The target is a metal-binding protein from Gammaproteobacteria.

Target sequence: MKLLTQKITTAQLKIESPKITLQCNCCKRVEHGTIPVNAFIDAASYMGWRHVTTSHIEIEAACPSCVRELQQFYQSKQASA

Starting antibody Fv, numbered sequentially along each chain: VH: QVQLQESGPGLVKPSETLSLTCTVSGWTVTLALWHWVRQAPGKGLEWLGVIRKDGNTNYNTPFTSRLTISVDTSKNQFSLKLSSVTAADTAVYYCARQLSNAFDHWGQGTLVTVSS VL: EIVLTQSPDFQSVTPKEKVTITCRASQSVENYLHWYQQKPDQSPKLLIKHASTLQSGIPSRFSGSGSGTDFTLTINSLEAEDAATYYCQQSYSNLSTFGQGTKLEIK

Co-folded model of the target and the binder:
């Protein structure tokens, strides 16, 4: 099993201009912001928000703590396999 | 393979506390939201509440005074306690995982009967 | 509290027919509306999430549509194994709710 993390894009945002909402699909942590959208994406990516995929699941957006925990979980499964 | 399994006493006396545990395997309780749902015999699904990894909960309104949901990350479990039960609390109790807003995995359910 | 009202409560149907089940929310839930199938003595199974996204492993004869307050689950050529009770569920509110259910049986 391989975990892929990617920078988030506008596809992961709820945009009700000028409001932007980003929600973690694992723990439901929410970030609020405003336009411009590219500035919001850059800030969220800097904080560690990611789009996460494996062969079995796709997590549209994961917050920084969930990204770290997912990485640890998948490393643990590889080691025990 | 994500699996959820409810466990606990199948019979509870009126006025006592119903206590159930959901054991999670194949996933970690810190990477999703965890729900309890029940179904009285012949009736529909009734949402009870949710817990997050930090212990924050939301409970369905009729249950706010009687319901406690808790999580034990070291055992990869979450639990339900429902106090002061009556016959109206007789139901099949399900635990469920919420990932990406929907309940994508459910336990098999456990019948709890409230009777003298 | 967001009330979900399903219609019909019960339907007896012939195999191969198209079946339509509706779910109406008392206020907008956007696309945070999900559909579940429950067969007798089994746990619910997720069919459709976010109104129209088919869950992995679910047959393509199932589809969903709608947004806001009015939602439809469609079974486009009913199979015998589709006899079950179907529930809609909203996750828009922190207080999640289910519809009352629609029971389908085979004639």
């Amino acid at each position: 099993m391989k975990l892929l993390t990617q920078k988030i894009t506008t596809a992961q945002l709820k945009i009700e201009s000028p409001k932007i909402t980003l929600q973690c699909n694992c723990c439901k942590r929410v970030e609020h912001g405003t336009i411009p959208v590219n500035a919001f994406i850059d800030a969220a990516s800097y904080m560690g928000w990611r789009h996460v995929t494996t062969s079995h699941i796709e997590i549209e957006a994961a917050c920084p703590s969930c990204v770290r925990e997912l990485q640890q979980f998948y490393q643990s499964k590889q080691a025990s396999a | 393979q994500v699996q959820l399994q409810e466990s606990g006493p199948g019979l509870v006396k009126p006025s006592e506390t119903l206590s159930l545990t959901c054991t999670v395997s194949g996933w970690t309780v810190t990477l999703a939201l965890w729900h309890w749902v029940r179904q009285a015999p012949g009736k529909g699904l009734e949402w009870l509440g949710v817990i997050r990894k930090d212990g924050n909960t939301n409970y369905n309104t009729p249950f706010t005074s009687r319901l406690t949901i808790s999580v034990d990350t070291s055992k990869n479990q979450f639990s339900l306690k429902l106090s002061s039960v009556t016959a109206a609390d007789t139901a099949v109790y399900y635990c469920a995982r919420q990932l990406s807003n929907a309940f994508d995995h459910w336990g098999q359910g456990t019948l709890v009967t409230v009777s003298s | 509290e967001i009330v979900l009202t399903q219609s019909p409560d019960f339907q007896s149907v012939t195999p191969k027919e198209k079946v339509t089940i509706t779910c109406r929310a008392s206020q907008s839930v956007e696309n945070y509306l999900h559909w579940y199938q429950q067969k007798p003595d089994q746990s619910p199974k997720l069919l459709i999430k976010h109104a129209s996204t088919l869950q992995s492993g679910i047959p393509s004869r199932f589809s969903g549509s709608g947004s806001g307050t009015d939602f439809t689950l469609t079974i486009n050529s009913l199979e015998a194994e589709d006899a079950a009770t179907y529930y809609c569920q909203q996750s828009y509110s922190n207080l999640s709710t289910f519809g009352q259910g629609t029971k389908l049986e085979i004639k």

All structures and outcomes described here are a structural model's predictions, plausible but untested by experiment.

Problem: How does heavy-chain L99Q, in CDR-H3, compare with the starting design?

Solution: The mutant underperforms in silico. Leucine rests against target C26, whereas the glutamine cannot be placed reliably, suggesting that this site prefers a nonpolar side chain. The starting design remains the current lead.

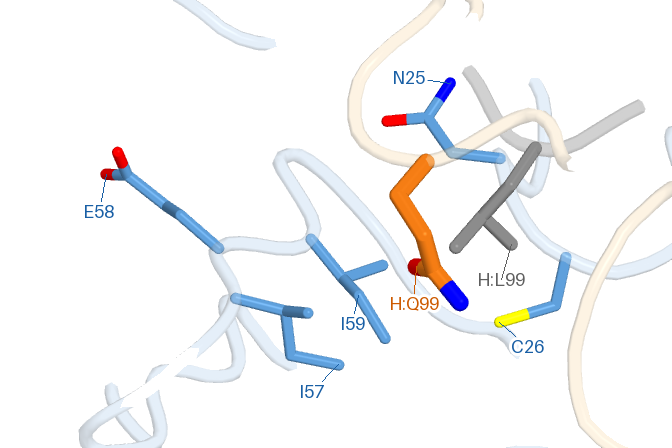
Heavy-chain L99Q near target C26, I57 and I59, with the old side chain gray, the new one orange and target residues blue. Only one of the repeated predictions is pictured each time, with dashes for its possible hydrogen bonds; the discussion ignores those that don't recur across predictions.

Problem: What does heavy-chain L31V do in CDR-H1?

Solution: Predicted affinity is higher, and this mutant becomes the current lead. Valine keeps leucine's contacts with target C66, E69 and L70, and trades F73 for C26. The shorter side chain probably fits more easily against the target's helix.

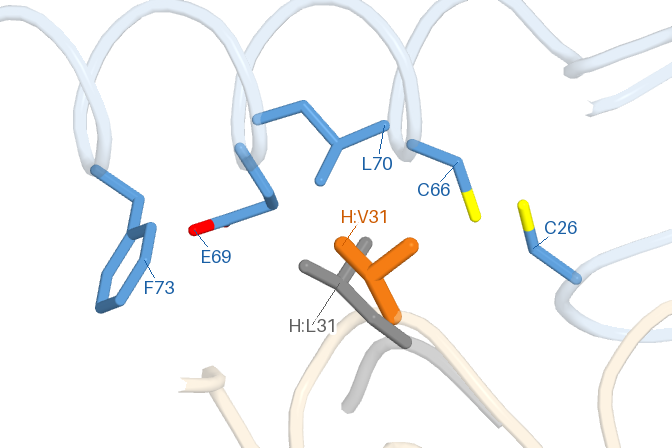
Heavy-chain L31V among target C26, C66, E69, L70 and F73.

Problem: What follows from heavy-chain V31Y and A32M, neighbors in CDR-H1?

Solution: The modelled interaction gets much weaker, so neither is kept. In the current lead, valine nestles among target C26, C66, E69 and L70, while alanine shares a backbone hydrogen bond with C26. Neither replacement has a dependable position. Crowding is a plausible cause, though either mutation could be responsible.

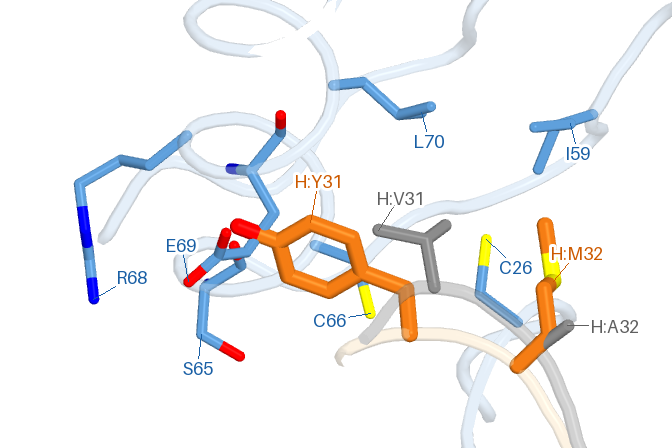
Heavy-chain V31Y and A32M, overlaid on the earlier pose, near target C26, C66, E69 and L70.

Problem: How does heavy-chain R52Y, in CDR-H2, fare?

Solution: It is inferior by the score and is dropped. Arginine only grazes target C27 and K28, while tyrosine lies against K28 and hydrogen-bonds to it. These added contacts do not explain the decline.

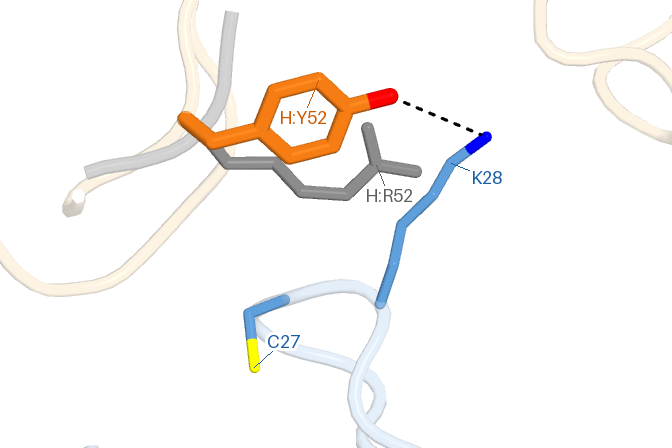
Heavy-chain R52Y beside target C27 and K28.

Problem: What happens when heavy-chain W27V in CDR-H1 accompanies N101D in CDR-H3?

Solution: Predicted affinity is far lower, and the current lead stands. The tryptophan covers target I57 and L70, and the asparagine brushes target Q23 and K28; the mutant's arrangement is uncertain. Valine may be too small for that hydrophobic patch, but its effect cannot be separated from that of the new negative charge.

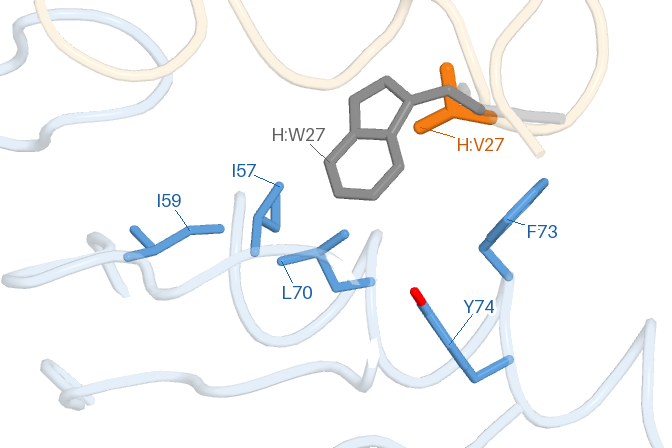
Heavy-chain W27V, overlaid on the earlier pose, near target I57, I59, L70 and F73.

Problem: What is the effect of heavy-chain V31I with R52W?

Solution: This pair underperforms by a wide margin in silico and is set aside. Valine's contacts with target C26, C66, E69 and L70, and arginine's light touch on target C27 and K28, give way to a poorly defined arrangement. Extra bulk at either site may be responsible, consistent with the results for heavy-chain L31 and Y52.

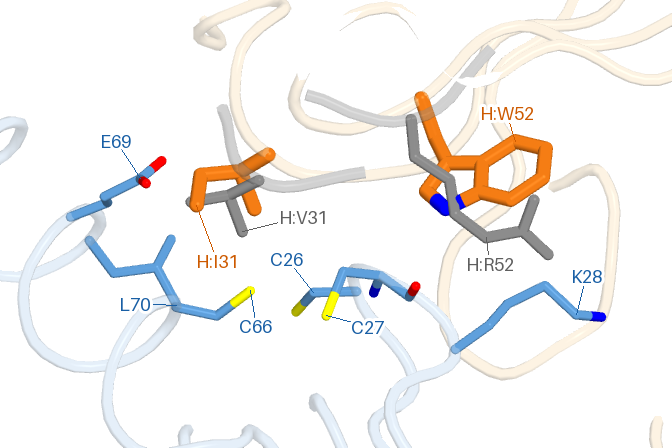
Heavy-chain V31I and R52W with target C26, C27, K28, C66, E69 and L70.

Problem: How do heavy-chain T30R in CDR-H1 and S100H in CDR-H3 perform together?

Solution: The modelled interaction gets stronger, and both mutations enter the current lead. Arginine replaces threonine's hydrogen bond to target E69 with a salt bridge. Histidine retains serine's backbone bond to target N25, adds hydrogen bonds to N25 and the E60 backbone, and lies against N25, I59 and E60.

Elsewhere, heavy-chain K53 gains contact with target C27 and C66, while heavy-chain A32 loses its backbone bond to target C26. The charge pairing, the added polar contacts or both could account for the gain.

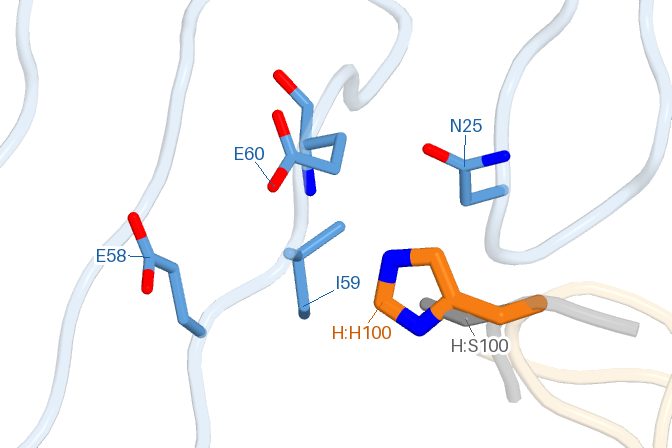
Heavy-chain S100H beside target N25, E58, I59 and E60.

Problem: What comes of pairing heavy-chain D104I in CDR-H3 with light-chain S91R in CDR-L3?

Solution: By the score, the mutant is far inferior, and it is discarded. The aspartate has only marginal contact with target I57, as does the serine with target K28. Neither new residue can be located with confidence. Arginine might repel target K28, but the contacts leave the cause open.

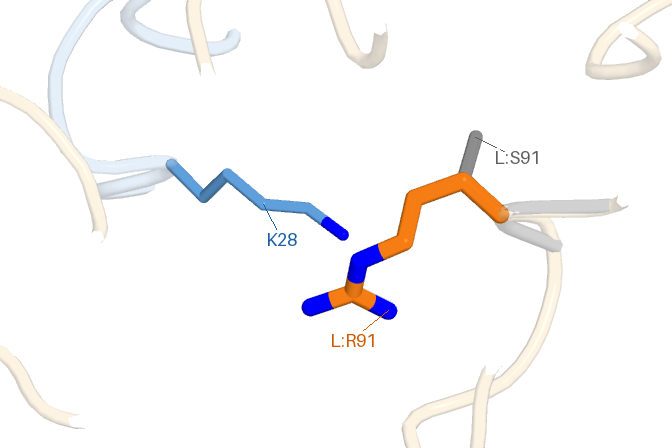
Light-chain S91R, overlaid on the earlier pose, near target K28.

Problem: How does the design respond to heavy-chain G26S and R30Y in CDR-H1?

Solution: Its predicted affinity is much lower, so the current lead is unchanged. Glycine skims target F73 and K77, and arginine pairs with target E69. The mutant's geometry is unresolved, but tyrosine cannot supply that salt bridge. Losing glycine's backbone freedom could also matter.

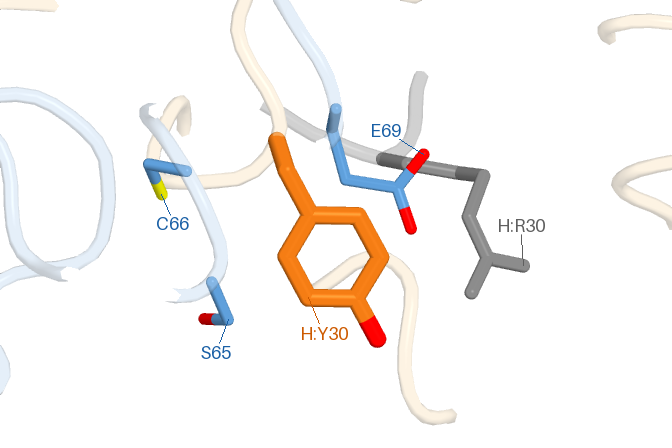
Heavy-chain R30Y, overlaid on the earlier pose, near target S65, C66 and E69.

Problem: What does heavy-chain H100N do in CDR-H3?

Solution: It outperforms the current lead in silico and takes its place. Asparagine preserves the hydrogen bonds to target N25 and bonds to the backbone of target E58 instead of E60. Histidine's packing is lost, but neighboring heavy-chain L99 now reaches target I57 and I59. A compact amide may let the loop settle closer to this strand.

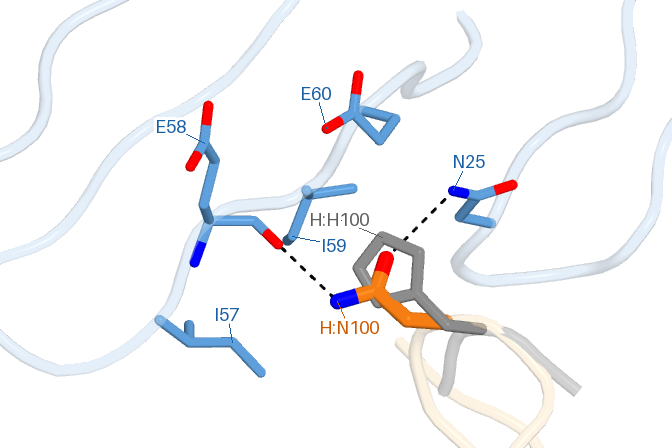
Heavy-chain H100N with target N25, I57, E58, I59 and E60.

Problem: What if heavy-chain R30T and V31L restore the starting residues at these positions?

Solution: The modelled interaction gets weaker, so arginine and valine stay. The salt bridge to target E69 becomes a hydrogen bond, and leucine misses target C26. Among other shifts, target F73 contacts heavy-chain W27 instead of T28, and heavy-chain L99 loses target I59. This agrees with the earlier preference for valine, without isolating arginine's contribution.

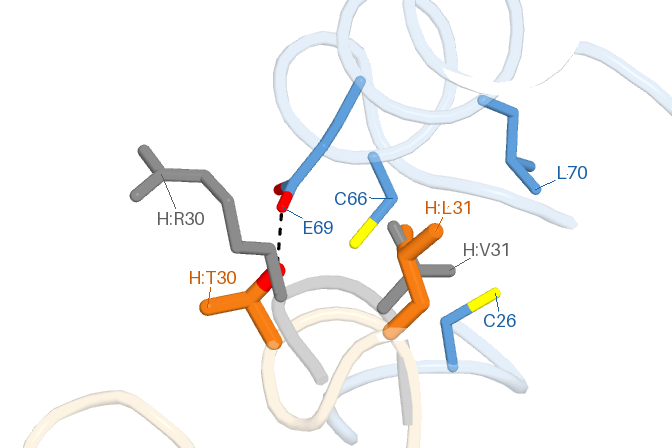
Heavy-chain R30T and V31L near target C26, C66, E69 and L70.

Problem: How does heavy-chain A32L combined with N100D fare?

Solution: The combination greatly underperforms in silico and is not kept. Leucine touches target C26 but lacks alanine's backbone bond to it. Aspartate holds on to target N25 but loses the bond to the E58 backbone. Heavy-chain V31, K53 and L99 lose contact with target C66, C27 and C26, respectively, although heavy-chain W27 gains target F73 and Y74.

Leucine may push the loops away from the cysteines. Aspartate, which lacks asparagine's hydrogen-bond donor, may also be repelled by target E58 and E60.

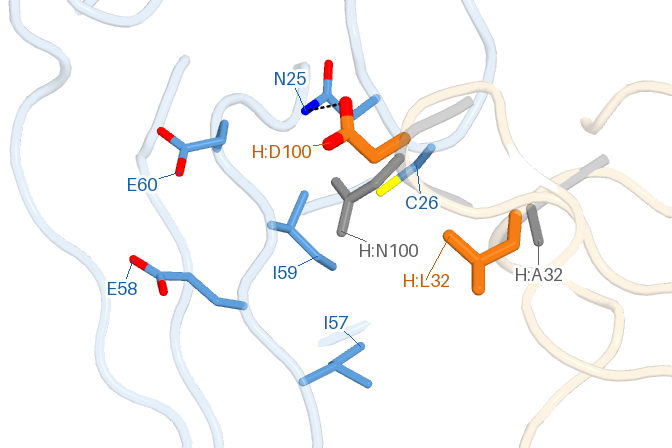
Heavy-chain A32L and N100D near target N25, C26, E58 and E60.

Problem: What is the effect of heavy-chain R52K in CDR-H2?

Solution: Predicted affinity is about the same, and arginine stays. Its contact with target C27 and K28 is faint, and lysine makes no lasting contact. A flexible, positive side chain seems acceptable here in either form.

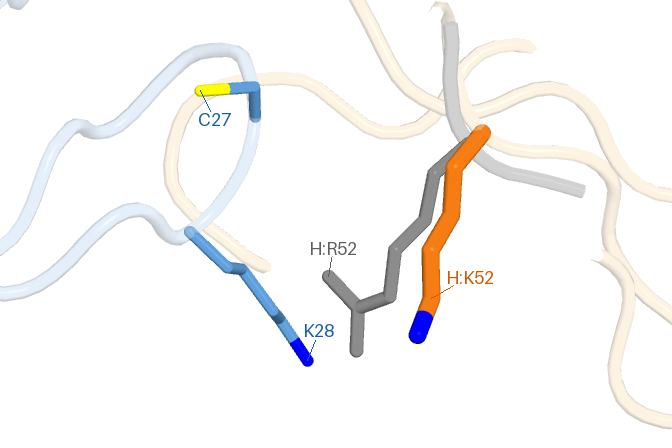
Heavy-chain R52K beside target C27 and K28.

Problem: What happens with heavy-chain Q98E and L99I, adjacent in CDR-H3?

Solution: The mutant is superior by the score and becomes the current lead. Where glutamine merely brushes target C26 and K28, glutamate forms a salt bridge with K28. Isoleucine gives up target C26 but stays against I57 and I59. Heavy-chain W27 also gains target T54, while light-chain S91 loses a backbone hydrogen bond to target K28. The new charge pair is a plausible explanation, but neither mutation is tested alone.

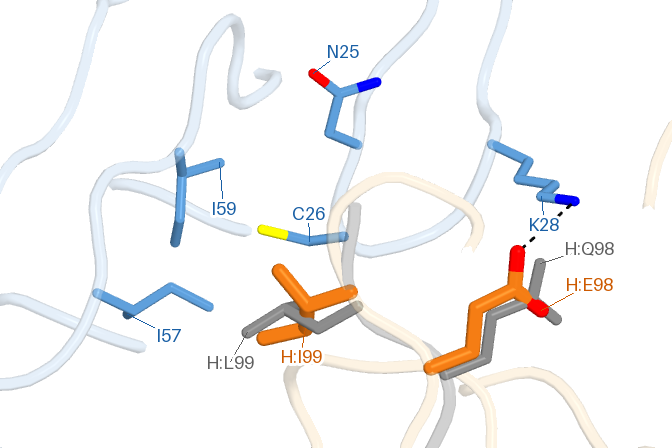
Heavy-chain Q98E and L99I with target C26, K28, I57 and I59.

Problem: How does heavy-chain G26W, in CDR-H1, compare with the current lead?

Solution: The modelled interaction is essentially unchanged, so glycine is retained. Glycine scarcely reaches target F73, whereas tryptophan leans on target K77. Meanwhile, heavy-chain W27 loses target T54, perhaps offsetting the new contact.

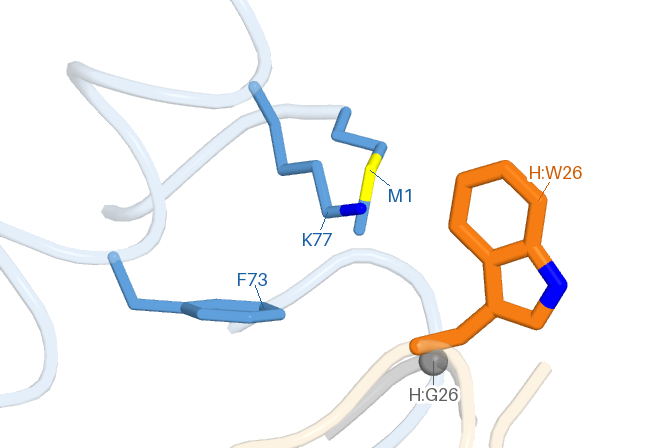
Heavy-chain G26W near target M1, F73 and K77.

The best design overall carries heavy-chain T30R, L31V, Q98E, L99I and S100N, with the light chain unchanged. It far outperforms the starting design in silico, and its interface is predicted with confidence.

Final sequence: VH: QVQLQESGPGLVKPSETLSLTCTVSGWTVRVALWHWVRQAPGKGLEWLGVIRKDGNTNYNTPFTSRLTISVDTSKNQFSLKLSSVTAADTAVYYCAREINNAFDHWGQGTLVTVSS VL: EIVLTQSPDFQSVTPKEKVTITCRASQSVENYLHWYQQKPDQSPKLLIKHASTLQSGIPSRFSGSGSGTDFTLTINSLEAEDAATYYCQQSYSNLSTFGQGTKLEIK

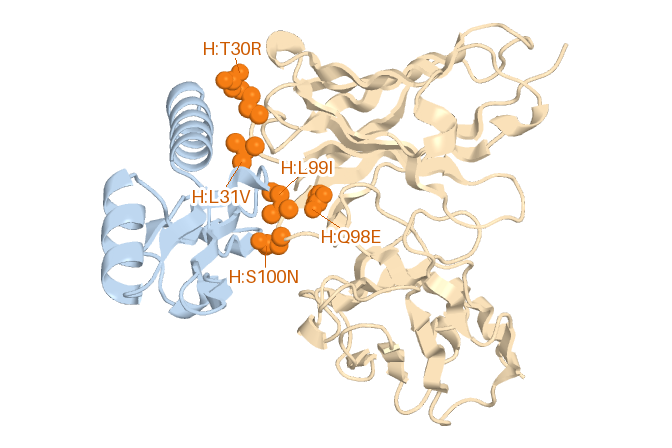
The final complex, with the target pale blue, the binder pale orange and side chains that differ from the start as orange spheres.

For this target, the predictions favor a close-fitting hydrophobic center. A large aromatic at heavy-chain 27 spans target T54, I57, I59 and L70, and a branched nonpolar residue at heavy-chain 99 joins it on I57 and I59. Beside target C26, small residues are preferred: valine at heavy-chain 31 and alanine at 32, with the backbones of heavy-chain A32 and L33 bonding to that cysteine. At heavy-chain 100, a neutral amide links target N25 and the E58 backbone.

Around this center, the favored design pairs opposite charges: heavy-chain R30 with target E69, heavy-chain E98 with target K28, and light-chain E30 with target K14.

The predictions argue against glutamine at heavy-chain 99 and tyrosine at 52. With less certainty, because the mutations come in pairs, they also disfavor enlarging heavy-chain 31 or 32, shrinking 27, removing the charge at 30 or placing an acid at 100. Extra contact from an aromatic at heavy-chain 26 or 52 brings no predicted benefit.